User: I'm looking at PcaG from the Mycobacterium simiae complex, the alpha subunit of an enzyme that opens an aromatic ring, and at a 75-residue minibinder against it. Which surface of the target does the binder cover? The sequences are:
Target: MAELPCTPGQTVGPFLHLGLPCTGEPADGPDAVRLHGTVYDGDGAPIPDALVELWQAEARWGRAATDTDGHYRFTTVVPGNPPFFAITVFARGLLDRLFTRAYLPGVDPDADPVLGTVDADRRPTMLCVAEGRADYRFDIRLQGPRETVFLAYRGAGG
Starting binder: GLLEKKEITATLDGKTYRATMYRFRDDNGREYLTIMIEDDDVDDPDYNYYYEANIPIDKDDNILRYEIEPLRIRR

Predicted starting complex, target first:
């Protein structure tokens, strides 16, 4: 593949040593899982035309726009370690891209440095809900009392 | 997986911070530390502030290379 790894000078941390983030959809097949959800504004209304990006280990990447009901959908593989889907969202009215993590249900929050640092009453906004076999829902709330916890690293644009 | 978790102090530029150290082993058998350093100098209603260091180590506990990144976690 001509899509080579990140340049040596990038600060990506040791567990983010992926080959390349490539333009394209995450892999599918018999081990495929569905990740889906709704993007909401601060009043609880769904947001159409929000852009949701999914980032995973092993150079998996996906992008989906929300539909008229605010729904987005990916077909991908279950994350291993770390046990989350990395998610960015753009929406009309945001100044910057927002970054969060959609942790698998059943993760031990005290074993994850980021999730364990988040206040316990806020952690559920960073957890997927399992909806049967191979199906996870992750709703994203951009504002309001149940706003999703967002992360901002220096130099990440958000 | 997580091998060890421990409350520590971290000193940055002569100032001491509360921190939590996590030691992990990845799926390739490589070990690393994640240190979450609390930055309580900032009083912000919208964010909690931290420094995050991810420090790769080899099996002989030699520190390889690392960077310390500021991290904001939105409330």

Advisor: It covers a shallow, mixed surface. One side is a helical stretch of the target, from D110 through A111, P113 and V114 to G116 and T117, with R122 further on. The other is a strand, F150 to Y153, flanked by loop residues E147 to V149 on one side and R154 and G155 on the other. So there are acids at D110 and E147, small and greasy patches between them, and a strand whose backbone can pair with a binder strand. Everything here, structures and binding effects alike, is inferred by computation, not observed in an experiment. The starting binder is the first baseline, and its placement on the target is too uncertain for its contacts to be read.

User: Start with I73V, in strand 5 of the binder. What would you expect this substitution to do to the strength of binding, if anything?

Advisor: Probably nothing; predicted binding is about the same, and the baseline keeps I73. In the mutant, V73 packs against the target's L151. Valine is only slightly smaller than isoleucine and just as greasy, which likely explains the small effect. The old contacts can't be compared, because the baseline's placement is unsure.

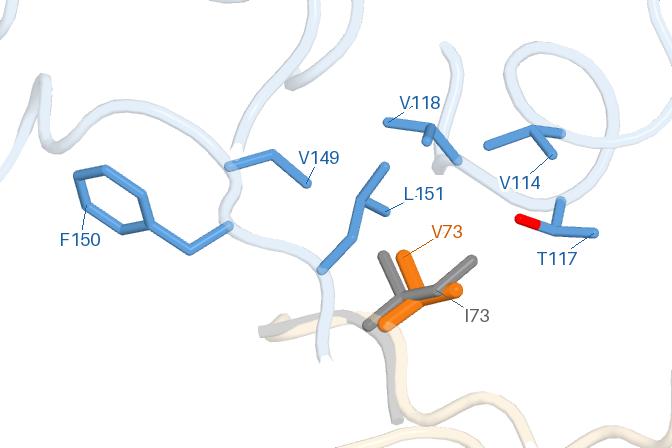
I73V in close-up, with the old side chain gray, the new one orange and target residues including V118, F150 and L151 blue. Here and below, any dashes link polar atoms that lie close in one sampled model; some don't hold up in repeat predictions, and the text doesn't count them.

User: Next is E52W, in strand 4. Predict its outcome on complex formation with the target.

Advisor: Complex formation is predicted to be disfavoured, so E52 stays. The substitution trades a negatively charged side chain for a large aromatic one. Neither version sits on the target reliably enough to show what residue 52 touches, so the loss of charge is a possible reason, not a demonstrated one.

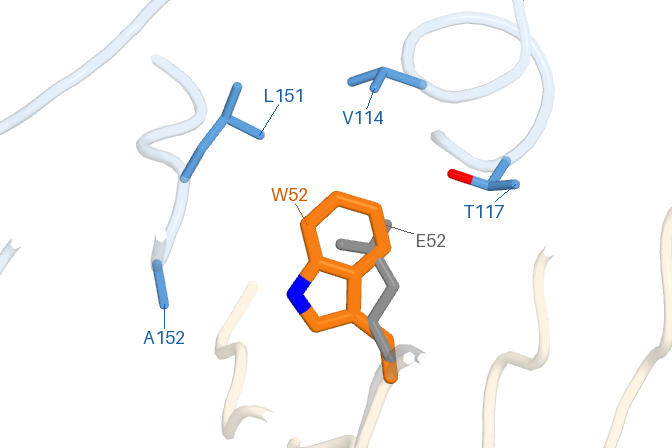
E52W in close-up, the old binder laid onto the new pose, near target residues V114, T117, L151 and A152.

User: Now a double mutant, K5Y with E69I. K5 is in strand 1 and E69 in strand 5. What verdict would you give the pair for binding the target?

Advisor: Unfavourable; binding is predicted to go down, and the baseline is unchanged. K5Y removes a positive charge and E69I a negative one, putting an aromatic and a greasy side chain in their places. No dependable contacts are available before or after, and the two substitutions come together, so the drop can't be assigned to either.

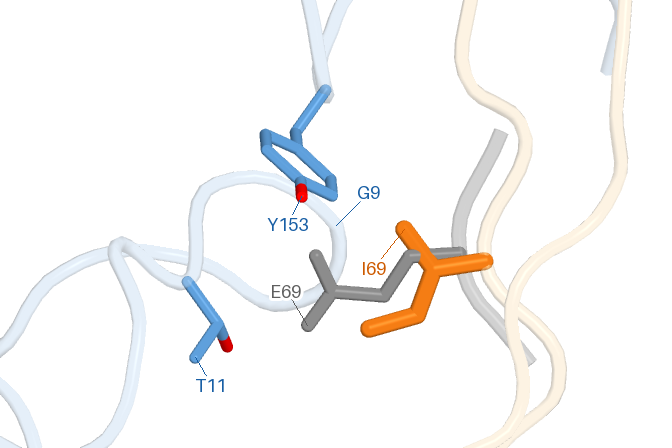
The E69I part of the double mutant in close-up, with target residues G9, T11 and Y153.

User: Statement: E52P together with R75Y would impair recognition of the target. True? R75 is the binder's last residue, in a loop.

Advisor: True; recognition is predicted to be impaired, and both original residues remain. E52P swaps a charged side chain for a rigid, uncharged one within a strand, while R75Y replaces a positive charge with an aromatic ring. The model doesn't place either binder securely, so contacts offer no explanation, and the share of each substitution is unknown.

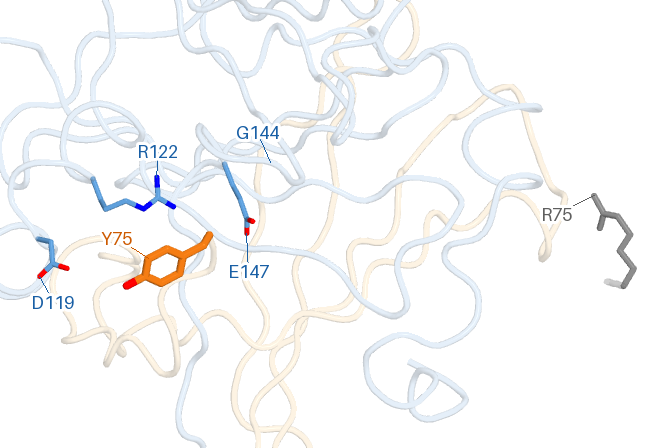
The R75Y part of the double mutant in close-up, the old binder laid onto the new pose, near target residues D119, R122, G144 and E147.

User: Predict the direction in which K5E plus R30F shifts affinity for the target. R30 is in strand 3.

Advisor: Downward; affinity likely drops, and the baseline keeps K5 and R30. K5E reverses a charge, and R30F turns a charged side chain into a greasy aromatic one. With D110 and E147 on the target surface, giving up positive charge is plausibly unhelpful. That is only an inference, since the contacts are unresolved and the two effects aren't separated.

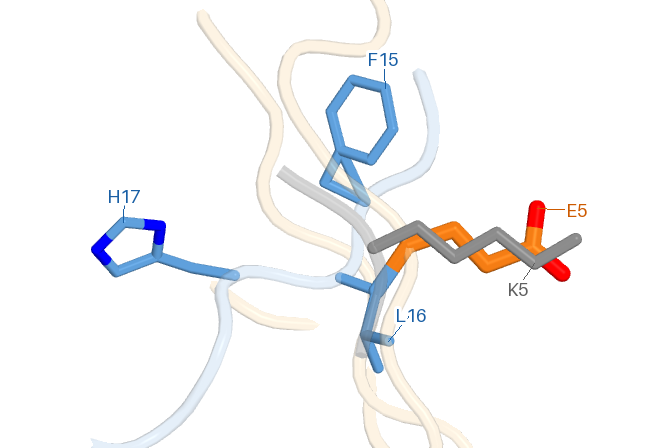
The K5E part of the double mutant in close-up, the old binder laid onto the new pose, near target residues F15, L16 and H17.

User: What would you expect P70S, in strand 5, to do to the strength of binding, if anything?

Advisor: Probably weaken it, so P70 stays. Serine is smaller and more polar than proline. How residue 70 meets the target is not settled in either model, so the contacts don't explain the predicted loss.

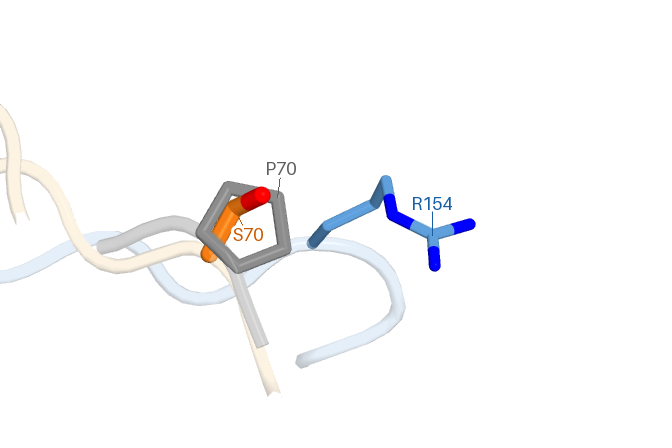
P70S in close-up, with target residue R154.

User: Predict the outcome of N54R, in strand 4, on complex formation with the target.

Advisor: Complex formation is predicted to be disfavoured, and N54 is kept. The substitution replaces a compact, neutral polar side chain with a long, positively charged one. The added size or charge may be unwelcome here, but no trustworthy contact shows which, if either, matters.

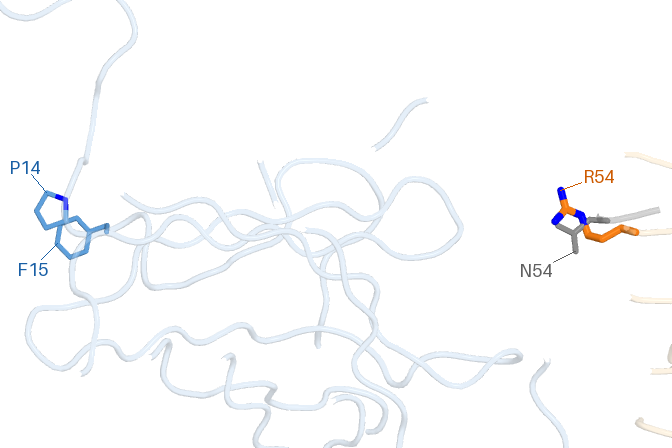
N54R in close-up, with target residues P14 and F15.

User: What verdict would you give Y22L combined with N54M for binding the target? Y22 is in strand 2.

Advisor: Unfavourable; binding is predicted to go down, and the baseline stands. Y22L removes an aromatic ring and its polar group, and N54M exchanges a polar side chain for a greasy one. Contacts are again unreadable on both sides of the change, and nothing here says which substitution does the harm.

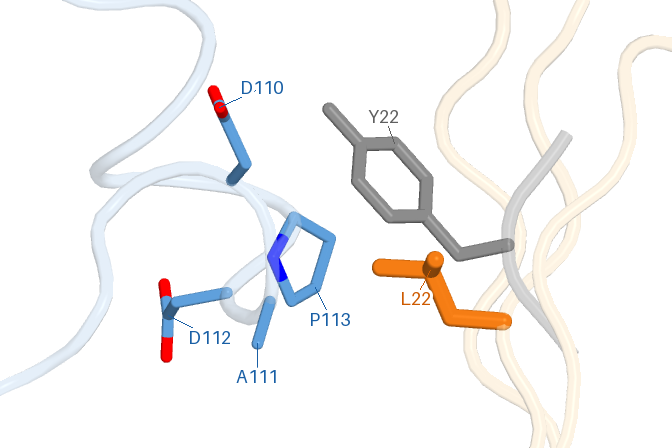
The Y22L part of the double mutant in close-up, with target residues D110, A111, D112 and P113.

User: Statement: E52D would impair recognition of the target. True?

Advisor: True; recognition is predicted to be impaired, and E52 remains. Aspartate carries the same negative charge on a shorter side chain. That suggests charge alone is not enough at this position and that reach may count too, though the uncertain placement leaves this unconfirmed.

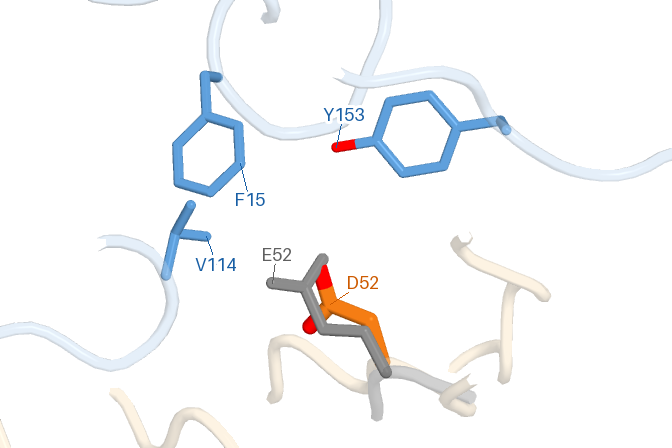
E52D in close-up, with target residues F15, V114 and Y153.

User: Predict the direction in which Y22W with E69L shifts affinity for the target.

Advisor: Upward; affinity likely rises, and this double mutant becomes the baseline. Its contacts can now be read. The side chain of W22 hydrogen-bonds to the backbone of the target's D110 and packs on P113, while L69 packs on Y153. A large aromatic ring with a polar group plausibly suits the first spot, and a greasy side chain the second. The gain belongs to the pair, because neither substitution is tested alone here.

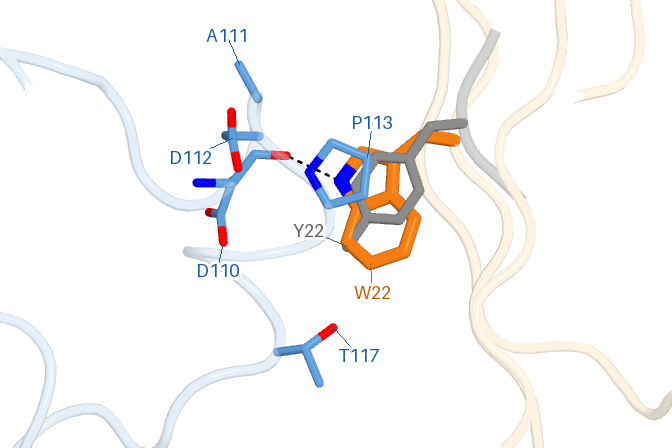
The Y22W part of the double mutant in close-up, with target residues D110, A111, D112, P113 and T117.

User: On that baseline, what would you expect W22Y to do to the strength of binding, if anything?

Advisor: Probably weaken it, so W22 stays. Y22 still packs on the target's P113 but lacks tryptophan's hydrogen bond to the D110 backbone, and that loss is a likely reason. Nearby, the binder's K5 gives up its salt bridge with D110 for a hydrogen bond to the backbone of the same residue, and M36 gains packing on P113. Since L69 is unchanged, this mutant isolates a predicted benefit of tryptophan over tyrosine.

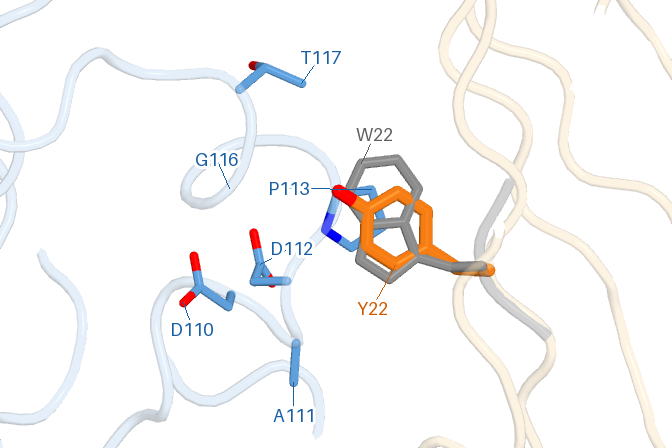
W22Y in close-up, with target residues D110, P113, G116 and T117 among those drawn.

User: Predict the outcome of R74Y, near the end of strand 5, on complex formation with the target.

Advisor: Complex formation is predicted to be strongly disfavoured, and R74 is kept. In the baseline, R74 forms a salt bridge with the target's E147, pairs backbone to backbone with F150 and packs on F150. With tyrosine, the model no longer settles on a placement, so none of these contacts can be relied on. The bulky aromatic ring probably fits poorly here.

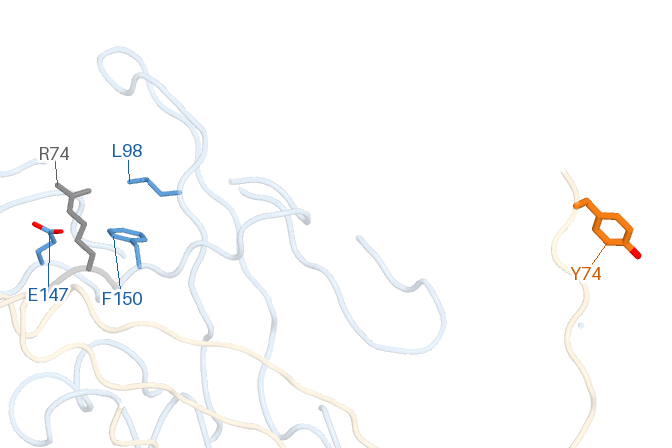
R74Y in close-up, laid onto the earlier design's pose, with target residues L98, E147 and F150.

User: What verdict would you give M36Y, in strand 3, for binding the target?

Advisor: Strongly unfavourable; binding is predicted to go down by a large margin, and M36 remains. Methionine packs on the target's T117 in the baseline. The tyrosine mutant has no reliable placement, so its replacement contact is unknown. Tyrosine's rigid ring and polar group likely suit this spot less well than a flexible, greasy side chain.

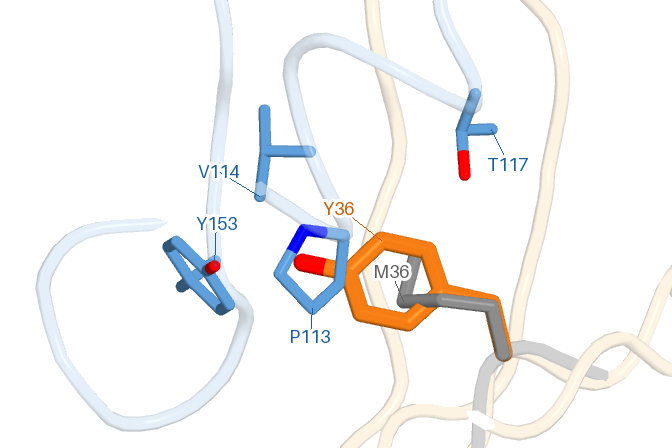
M36Y in close-up, laid onto the earlier design's pose, with target residues P113, V114, T117 and Y153.

User: Statement: A10V, in strand 1, would impair recognition of the target. True?

Advisor: Not true; recognition is predicted to improve, and V10 joins the baseline. Neither alanine nor valine at this position makes a lasting contact with the target. Elsewhere, the binder's K5 gains packing on D110, and R74 gains packing on E147. Valine is larger and greasier than alanine, so its effect is probably indirect, through the binder itself.

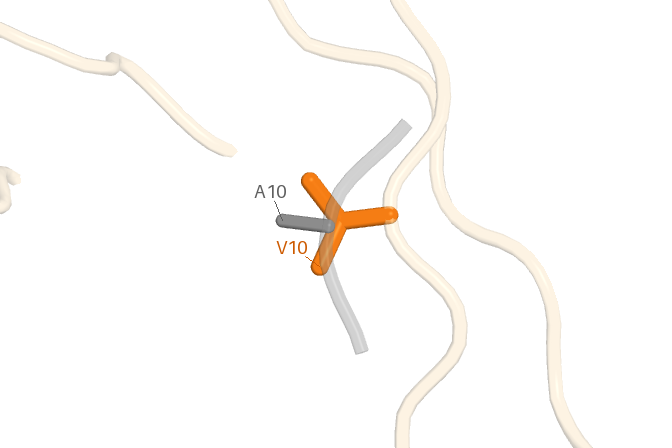
A10V in close-up, with no target residue near enough to be drawn.

User: Predict the direction in which R74N shifts affinity for the target.

Advisor: Upward; affinity likely rises, and N74 enters the baseline. R74 has a salt bridge with the target's E147, packing on E147 and F150, and a backbone pairing with F150. N74 gives up the salt bridge and that pairing. Its side chain instead hydrogen-bonds to E147 and to the backbones of T148 and F150, and it packs on V149 and F150. L71 also gains packing on A152. A small polar side chain seems to suit this edge, so positive charge does not appear essential.

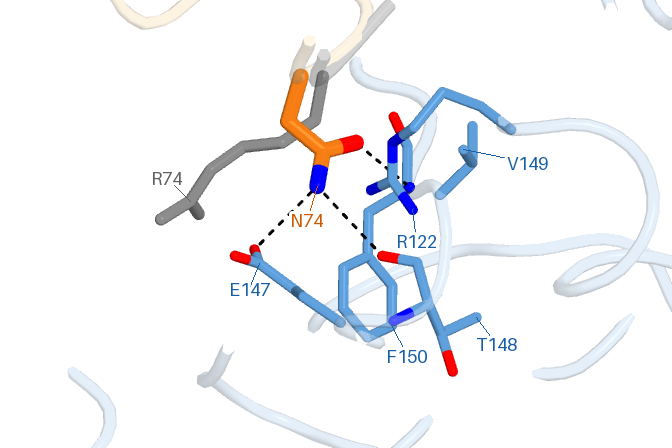
R74N in close-up, with target residues R122, E147, T148, V149 and F150.

User: What would you expect P56F, in strand 4, to do to the strength of binding, if anything?

Advisor: Probably strengthen it, and F56 is carried forward in the baseline. Neither proline nor phenylalanine holds a steady contact with the target here. The one listed change is a loss, as L71 no longer packs on the target's A152. The contacts therefore don't explain the predicted gain; an effect within the binder is possible but not shown.

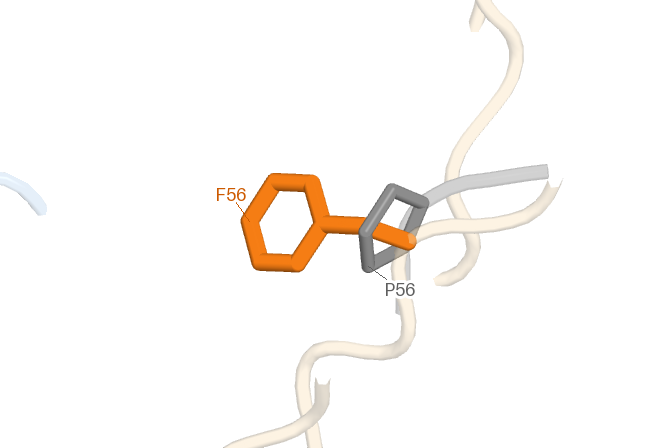
P56F in close-up, with no target residue near enough to be drawn.

User: Predict the outcome of R72V, in strand 5, on complex formation with the target.

Advisor: Predicted to leave complex formation about the same, so the baseline keeps R72. Arginine pairs backbone to backbone with the target's A152 and also packs on it. Valine keeps the pairing but loses the packing. The preserved backbone contact probably helps this position tolerate the change from a long, charged side chain to a short, greasy one.

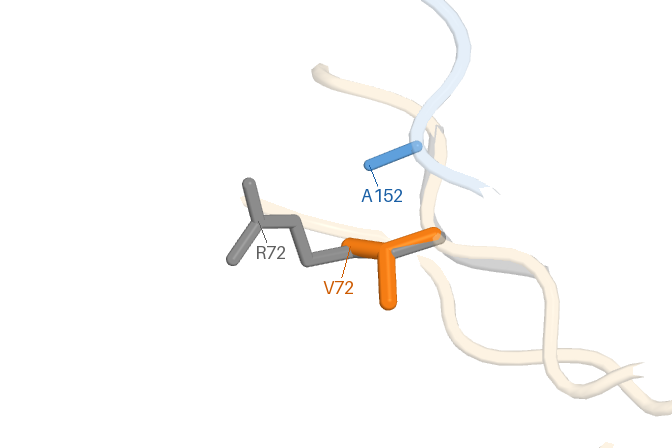
R72V in close-up, with target residue A152.

User: What verdict would you give E52G for binding the target?

Advisor: Strongly unfavourable; binding is predicted to go down by a large margin, and E52 stays. Glutamate hydrogen-bonds to the target's Y153 and packs on it. Glycine has no side chain to do either, and makes only a marginal contact with F15. The binder also shifts: N74 gains a backbone pairing with F150, while L71 loses its packing on L151. Losing the Y153 contact is a likely cause of the drop.

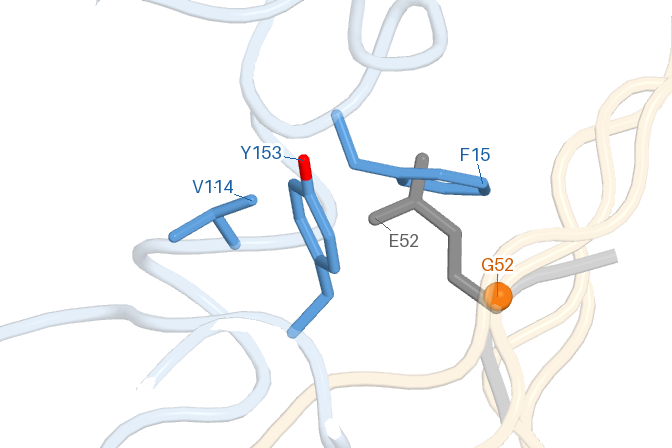
E52G in close-up, with target residues F15, V114 and Y153.

User: Statement: F24W together with L69Q would impair recognition of the target. True? F24 is in strand 2.

Advisor: True; recognition is predicted to be impaired, and the baseline keeps F24 and L69. W24 still packs on the target's A111 and P113, as F24 does, and Q69 still packs on Y153, as L69 does. The binder shifts on the surface, but these contacts don't explain the loss. Either the larger ring or the more polar side chain could be at fault.

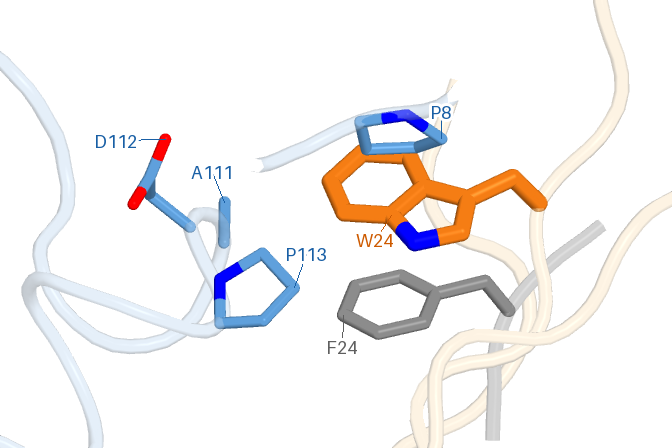
The F24W part of the double mutant in close-up, with target residues P8, A111, D112 and P113.

User: Which design is best overall, then?

Advisor: The baseline carrying A10V, Y22W, P56F, E69L and R74N. It is predicted to bind far better than the starting binder, and its placement is now confident.
Best design: GLLEKKEITVTLDGKTYRATMWRFRDDNGREYLTIMIEDDDVDDPDYNYYYEANIFIDKDDNILRYEILPLRINR

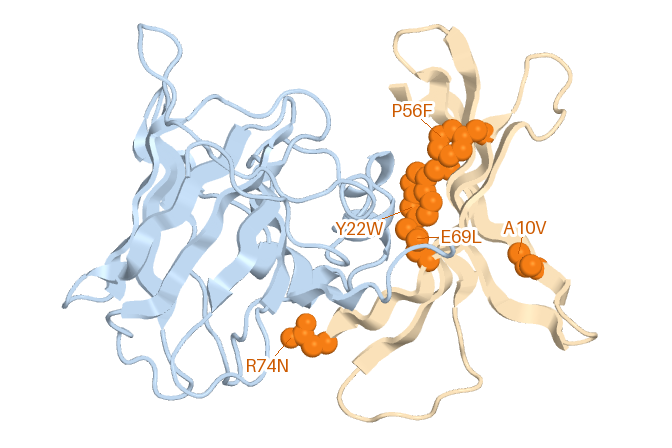
The whole complex, with the target pale blue, the binder pale orange and the side chains that differ from the start shown as orange spheres.

User: So what does this target want from a binder?

Advisor: The predictions favor a different kind of side chain at each part of the surface.

Facing the target's helical stretch, position 22 favors tryptophan, which packs on P113 and G116 and hydrogen-bonds to the D110 backbone; tyrosine is predicted to be weaker. K5 makes a salt bridge with D110, so a positive charge makes sense there, although both replacements came with a second substitution. F24 packs on A111 and P113, but its only variant was also part of a pair. At position 36, flexible, greasy methionine against T117 is strongly favored over tyrosine.

Facing Y153, position 52 favors glutamate. Glycine is predicted to be far worse, and aspartate and tryptophan worse, so both charge and reach seem to matter. L69 also packs on Y153, but its own contribution is never isolated.

Along the target's strand, backbone pairing carries much of the contact: R72 with A152, and P70 with R154. Position 72 tolerates valine, and position 73 accepts isoleucine or valine against L151. P70 is best kept, since serine is predicted to be weaker. At position 74, compact, polar asparagine is favored near E147 and F150, and tyrosine is best avoided.

Away from the contacts, V10 and F56 are each predicted to help without touching the target steadily, so residues outside the interface deserve attention too. Arginine at position 54 is best avoided, though the contacts don't say why.